Nanobody recognition of a VWFA domain-containing protein

The target is a VWFA domain-containing protein from Endozoicomonas.

Target sequence: MAFKTPSSGKEADLGVAEILSALDSHDSTPMASGLWHTVHQICQSNAERRLILMITDGAPDIDHHDAVVDLVKRCGCSGIDVVGLGINIQLPEELFPTSLMIEQLYQLKSSLFALTRDWLIQ

Starting nanobody, numbered sequentially along the chain: EVQLLESGGGLVQPGGSLRLSCAASGRTSSILAMGWFRQAPGKGREFVATIRLNSGRTYYGDSVKGRFTISRDNSKNTAYLQMNSLRAEDTAVYYCAATNFVTPYTEREYLMAYWGQGTQVTVSS

All structures and binding outcomes described here are computed predictions, and none comes from an experiment.

The first trial makes S29D, S55I and V102A in the starting nanobody, and the modelled interaction gets much weaker. In the template, meaning the best design so far, binder S29 hydrogen-bonds to target E103, binder S55 grazes target E93, and binder V102 pairs its backbone with that of target S99. The variant cannot be placed reliably on the target. Repulsion between the new aspartate and target E103 is plausible, but the three effects cannot be separated.

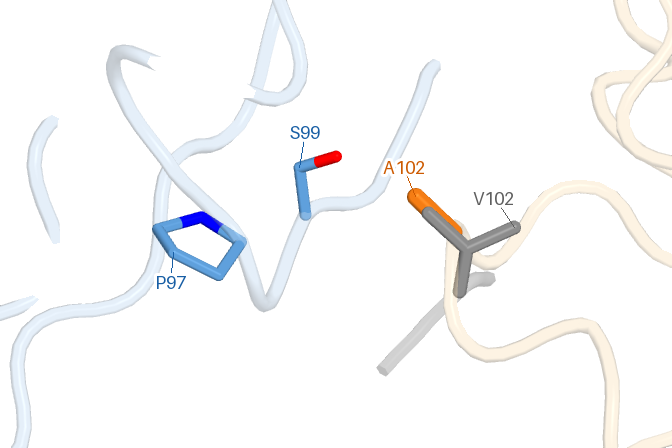
V102A overlaid on the template's pose near target P97 and S99, with the old side chain gray, the new one orange and target residues blue. Only one of the repeated predictions is pictured each time, with dashes for its possible hydrogen bonds; only those that persist from model to model count as bonds in the text.

S30R with Y110L ranks far worse. In the template, S30 of the CDR1 loop rests against target M101 and E103, while Y110 of CDR3 lies on the target's helical residues D118 and I121 and hydrogen-bonds to the aspartate. Leucine has neither tyrosine's ring nor its hydroxyl, but no dependable model of the complex emerges to show what is lost.

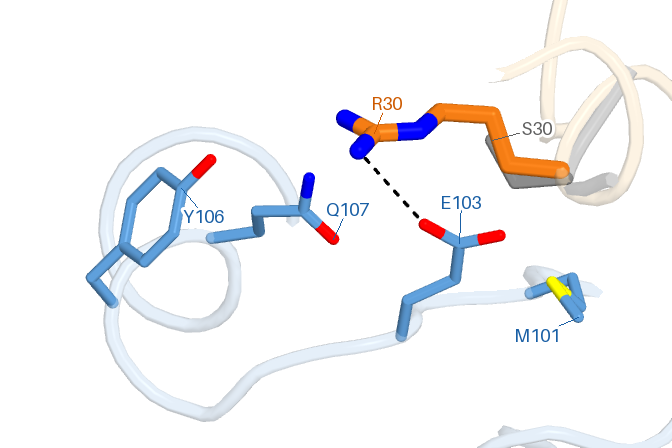
S30R with target M101, E103, Y106 and Q107.

S30R alone is disfavored by the calculation. The arginine forms a salt bridge with target E103 but gives up the serine's contact with target M101, and binder F101 loses its packing on target A114. A small residue seems to fit here better than a long, charge-matched one. The setback is milder than in the previous trial, which suggests that Y110L does harm of its own.

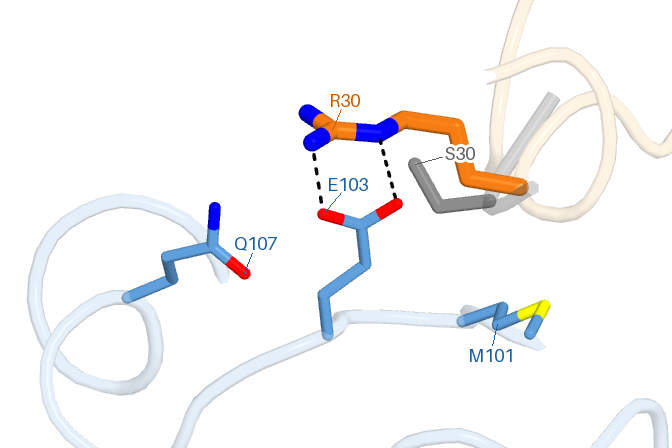
S30R with target M101, E103 and Q107.

Combining P104L and Y110L puts the design far behind in the prediction. Binder P104 normally sits against target P97, and its ring may also help shape CDR3. The variant has no well-defined binding position. Because the other pair containing Y110L behaves similarly, the result says little about the proline itself.

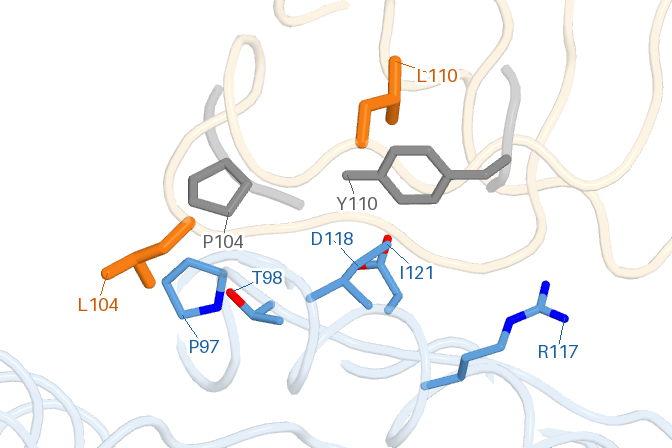
P104L and Y110L with target P97, T98, R117, D118 and I121.

The single mutation L32D is computed to be highly unfavorable. Binder L32 nestles against target Q90 and M101, and with aspartate in its place the nanobody finds no convincing orientation. The likely reason is that a carboxylate is costly to strip of water and cannot replace leucine's nonpolar contact with methionine.

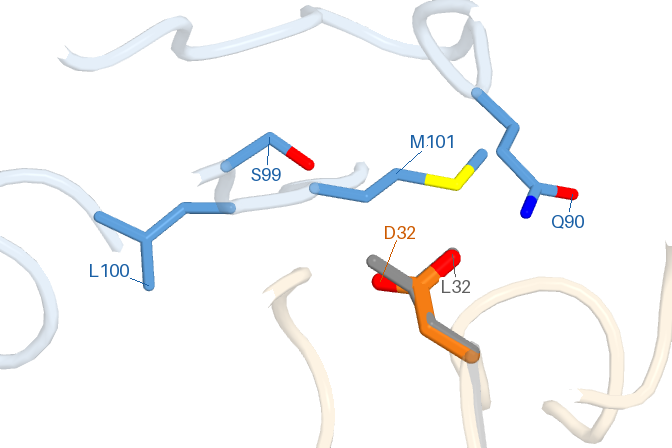
L32D overlaid on the template's pose, with target Q90, S99, L100 and M101.

With Y105N and Y110F, the modelled interaction gets stronger. Binder Y105 has no lasting contact, whereas N105 brushes target D118 and Q122. Binder F110 loses the hydrogen bond to target D118 but still lies on D118 and I121, and now on R117 too. Binder T103 also gains packing and a hydrogen bond with target T98. The ring at 110 appears to matter more than the hydroxyl, although either mutation could supply the gain. Both enter the template.

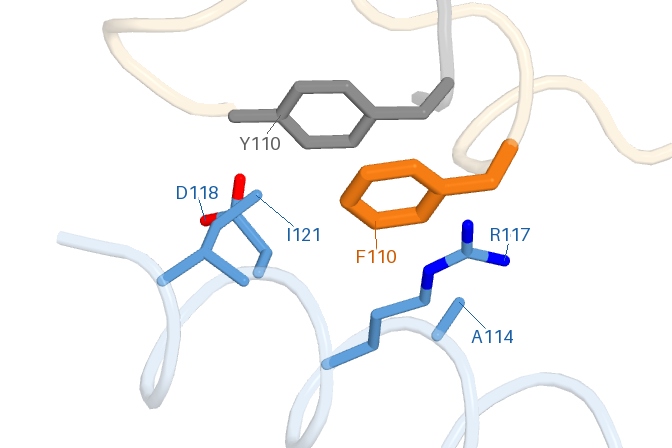
Y110F with target A114, R117, D118 and I121.

S55D plus L111M ranks far below this new template. Aspartate at binder position 55 brings a negative charge close to target E93, where serine makes only a glancing contact. The methionine fails to keep leucine's hold on target A114 and D118. Charge repulsion and lost helix packing may both contribute.

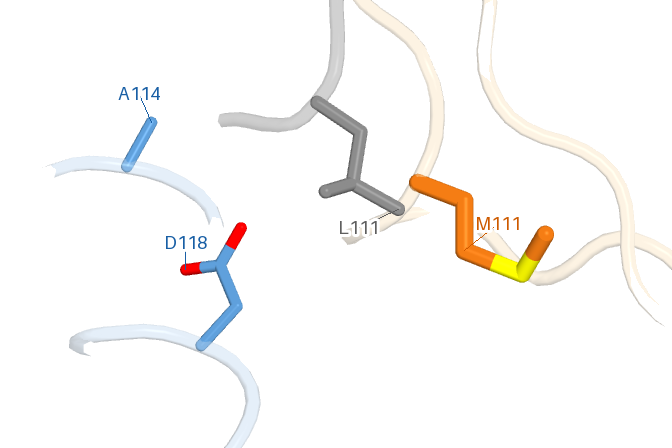
L111M with target A114 and D118.

N54D comes out ahead in the prediction and is carried forward. Binder N54 simply rests on target Q90, while D54 keeps that contact and adds a hydrogen bond, plausibly because a carboxylate is a strong acceptor for glutamine's amide. The contrast with the previous trial suggests that an acid's value in CDR2 depends on its immediate partner, a neutral amide for position 54 and another acid for position 55.

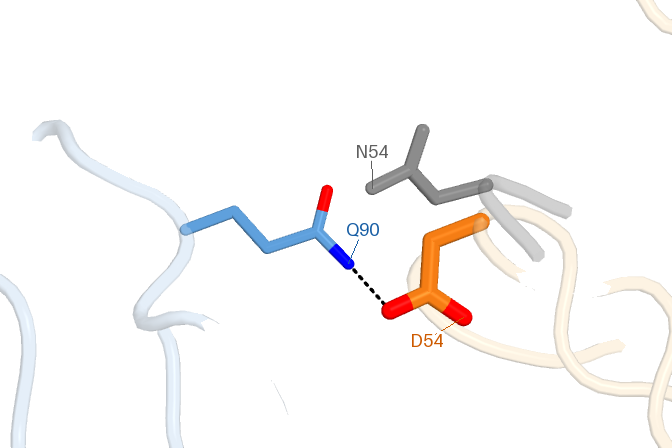
N54D with target Q90.

The calculation strongly disfavors T103Y. Binder T103 both touches and hydrogen-bonds to target T98, and the tyrosine variant yields no trustworthy complex. Both side chains carry a hydroxyl, but tyrosine holds it much farther from the backbone, on a ring that probably does not fit.

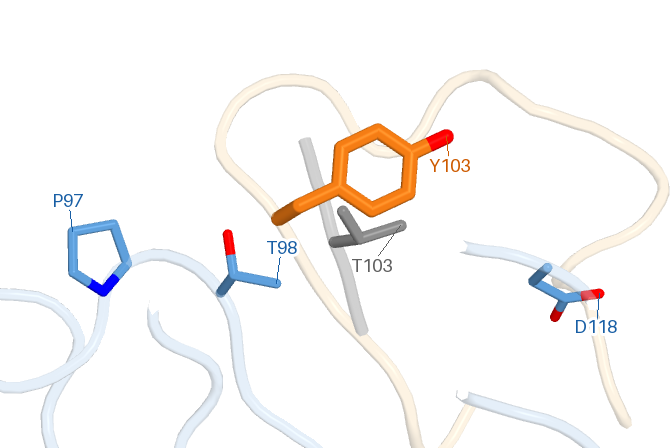
T103Y with target P97, T98 and D118.

R27H and R52Q together make the modelled interaction much weaker. Binder R27, salt-bridged to target E103 in the starting design, only skims target Q104 in the current template. Binder R52 lies against target E93 and forms a salt bridge that neutral glutamine cannot reproduce. That loss is the likelier cause, though the variant's placement is uncertain and neither mutation is tested alone.

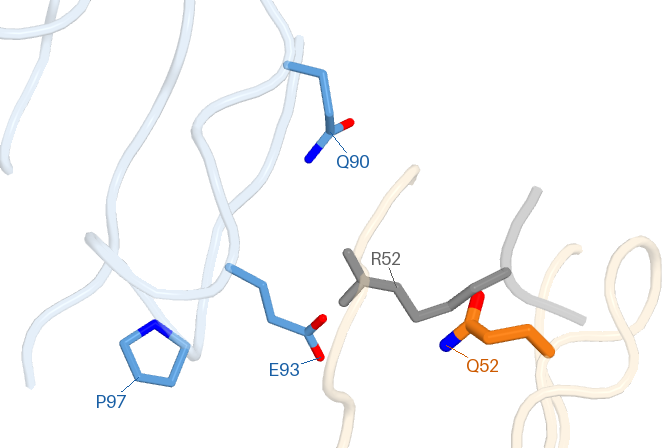
R52Q with target Q90, E93 and P97.

A trial of F101I, P104K and F110Y ranks worse. Binder F101 spans target T98, L100, L115 and D118, whereas the smaller isoleucine reaches only target L100 and S111. The lysine makes faint contact with target P97 and T98 in place of proline's packing on P97. Tyrosine at binder position 110 restores the hydrogen bond to target D118, apparently without making up for the reduced packing.

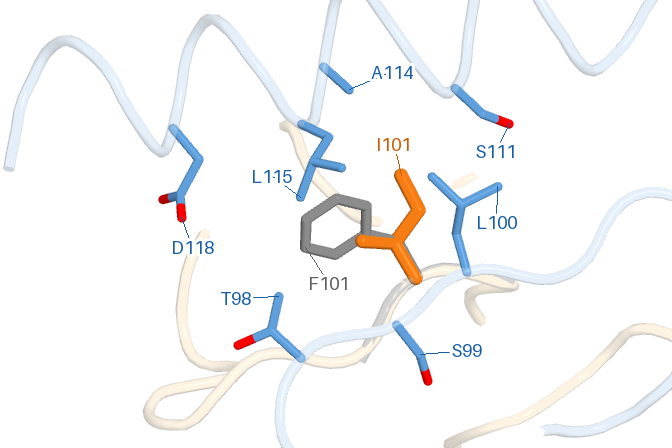
F101I with target T98, S99, L100, S111, A114, L115 and D118.

V102Y with F110V falls far behind in the prediction. Binder Y102 retains the backbone hydrogen bond to target S99, but valine at 110 loses the phenylalanine's contacts with target R117, D118 and I121. CDR1 gains polar contacts, while the salt bridge from binder R52 to target E93 and the hydrogen bond from binder D54 to target Q90 disappear. Such scattered changes suggest that the whole nanobody shifts.

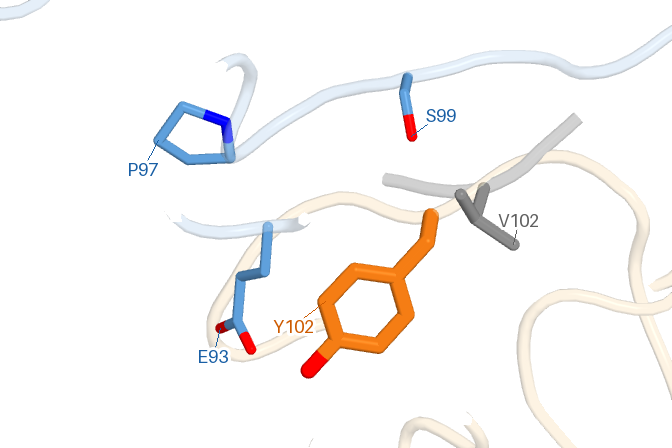
V102Y with target E93, P97 and S99.

The combination of S29P, F101Y and F110L is computed to be very unfavorable. Proline removes the serine's hydrogen bond to target E103. Binder Y101 keeps most of the phenylalanine's neighbors, exchanging target D118 for S99, but binder L110 makes no persistent contact with the target. Once more an aliphatic residue fails to stand in for the ring on the helix, although the other mutations may share the cost.

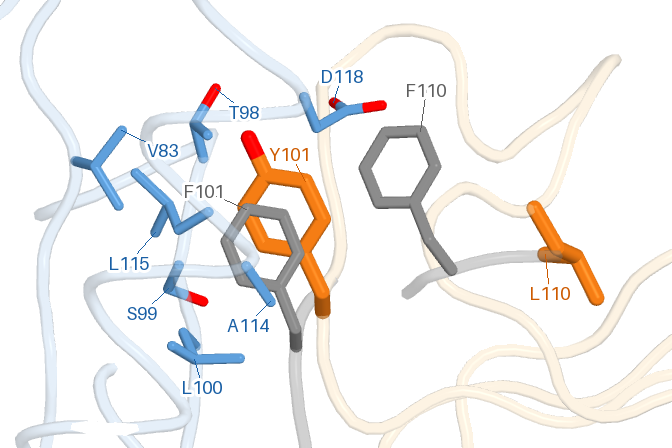
F101Y and F110L with target V83, T98, S99, L100, A114, L115 and D118.

When R57L, F101L and F110L are made together, the design ranks far worse. Replacing binder R57 removes a salt bridge to target E93. Binder L101 holds on to target L100 and L115 but not T98 or D118, and binder L110 keeps just a trace of contact with target D118. Each mutation thins the interface, so none can be singled out.

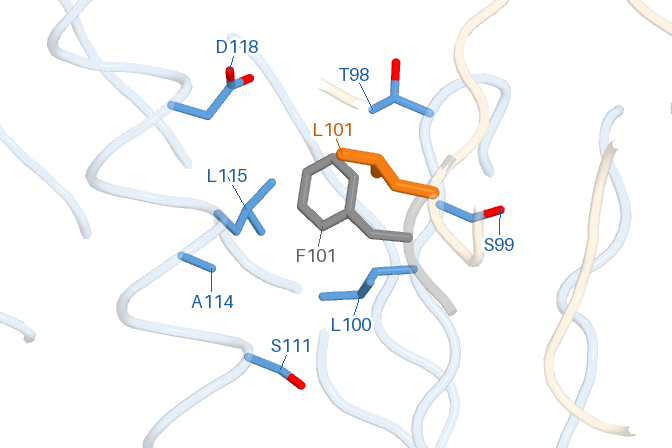
F101L with target T98, S99, L100, S111, A114, L115 and D118.

R27P weakens the modelled interaction. The arginine is only marginally in contact with target Q104, and the proline only marginally with target E103, so the contacts do not explain the result. Lost positive charge or a more constrained CDR1 backbone might be responsible.

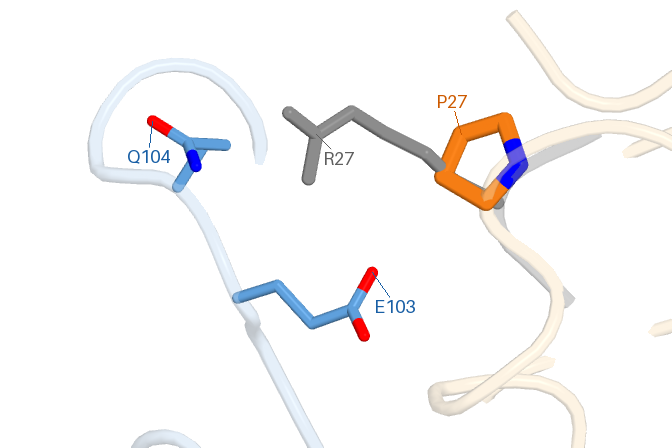
R27P with target E103 and Q104.

F101Y, T103I and L111W are, as a set, heavily disfavored by the calculation. They add a hydroxyl to the ring facing target L100 and L115, remove the threonine that hydrogen-bonds to target T98, and put a bulky indole where leucine meets target A114 and D118. Crowding is a reasonable guess, but there is no reliable structure to check it against.

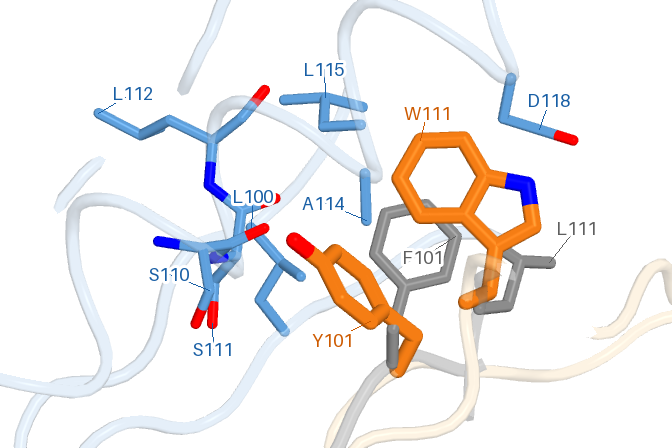
F101Y and L111W overlaid on the template's pose, with target L100, S110, S111, L112, A114, L115 and D118.

With S29K, T99S and V102L, the design ranks better, and all three mutations are kept. Binder K29 trades the serine's hydrogen bond to target E103 for one to the backbone of target N88, and lies along both residues, while binder S30 picks up hydrogen bonds to E103. Binder L102 preserves the backbone pairing with target S99 and also reaches target Q90. The binder's own position 99 has no stable contact before or after. The longer side chains may outweigh contacts lost at target P97 and T98, but the credit cannot be divided.

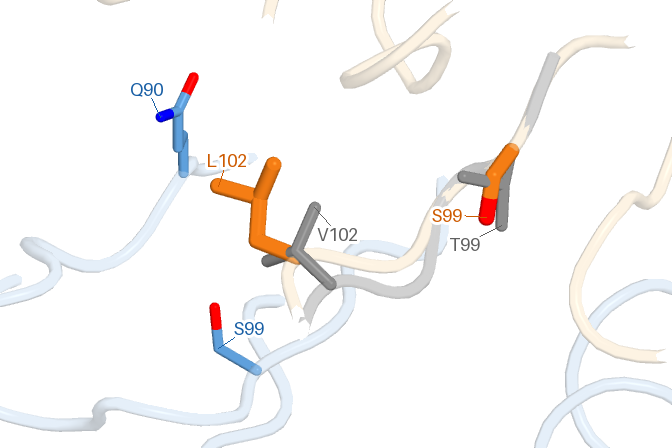
Binder mutations V102L and T99S with target Q90 and S99.

This design is the best overall and ranks far better than the start in the prediction. It carries S29K, N54D, T99S, V102L, Y105N and Y110F.

Final sequence: EVQLLESGGGLVQPGGSLRLSCAASGRTKSILAMGWFRQAPGKGREFVATIRLDSGRTYYGDSVKGRFTISRDNSKNTAYLQMNSLRAEDTAVYYCAASNFLTPNTEREFLMAYWGQGTQVTVSS

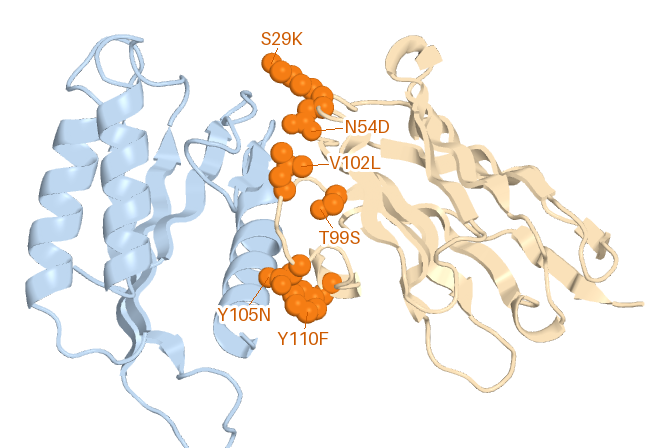
The final complex, with the target pale blue, the binder pale orange and side chains that differ from the start as orange spheres.

The predictions favor a binder whose CDR3 pairs with the target's strand and covers the neighboring helix. Binder N100 and L102 make backbone hydrogen bonds to target M101 and S99. Phenylalanine at binder position 101 bridges target L100 and the helix at A114 and L115, an aromatic ring at 110 lies over target R117, D118 and I121, and leucine at 111 fits against target A114 and D118. In the final model, binder N105 and R108 add polar bonds to that aspartate.

Around this core, the calculation favors binder arginines at 52 and 57 facing target E93, aspartate at 54 for target Q90, and leucine at 32 against target Q90 and M101. Serine suits binder position 30, and lysine is accommodated at 29. Single mutations argue against an acid at binder position 32, arginine at 30, proline at 27 and tyrosine at 103. Combined mutations argue, less directly, against aliphatic residues at 110, acids at 29 or 55, and replacing binder R52, R57, F101 or L111. In these predictions, a new salt bridge or hydrogen bond is a poor exchange when it comes at the expense of the core's nonpolar packing.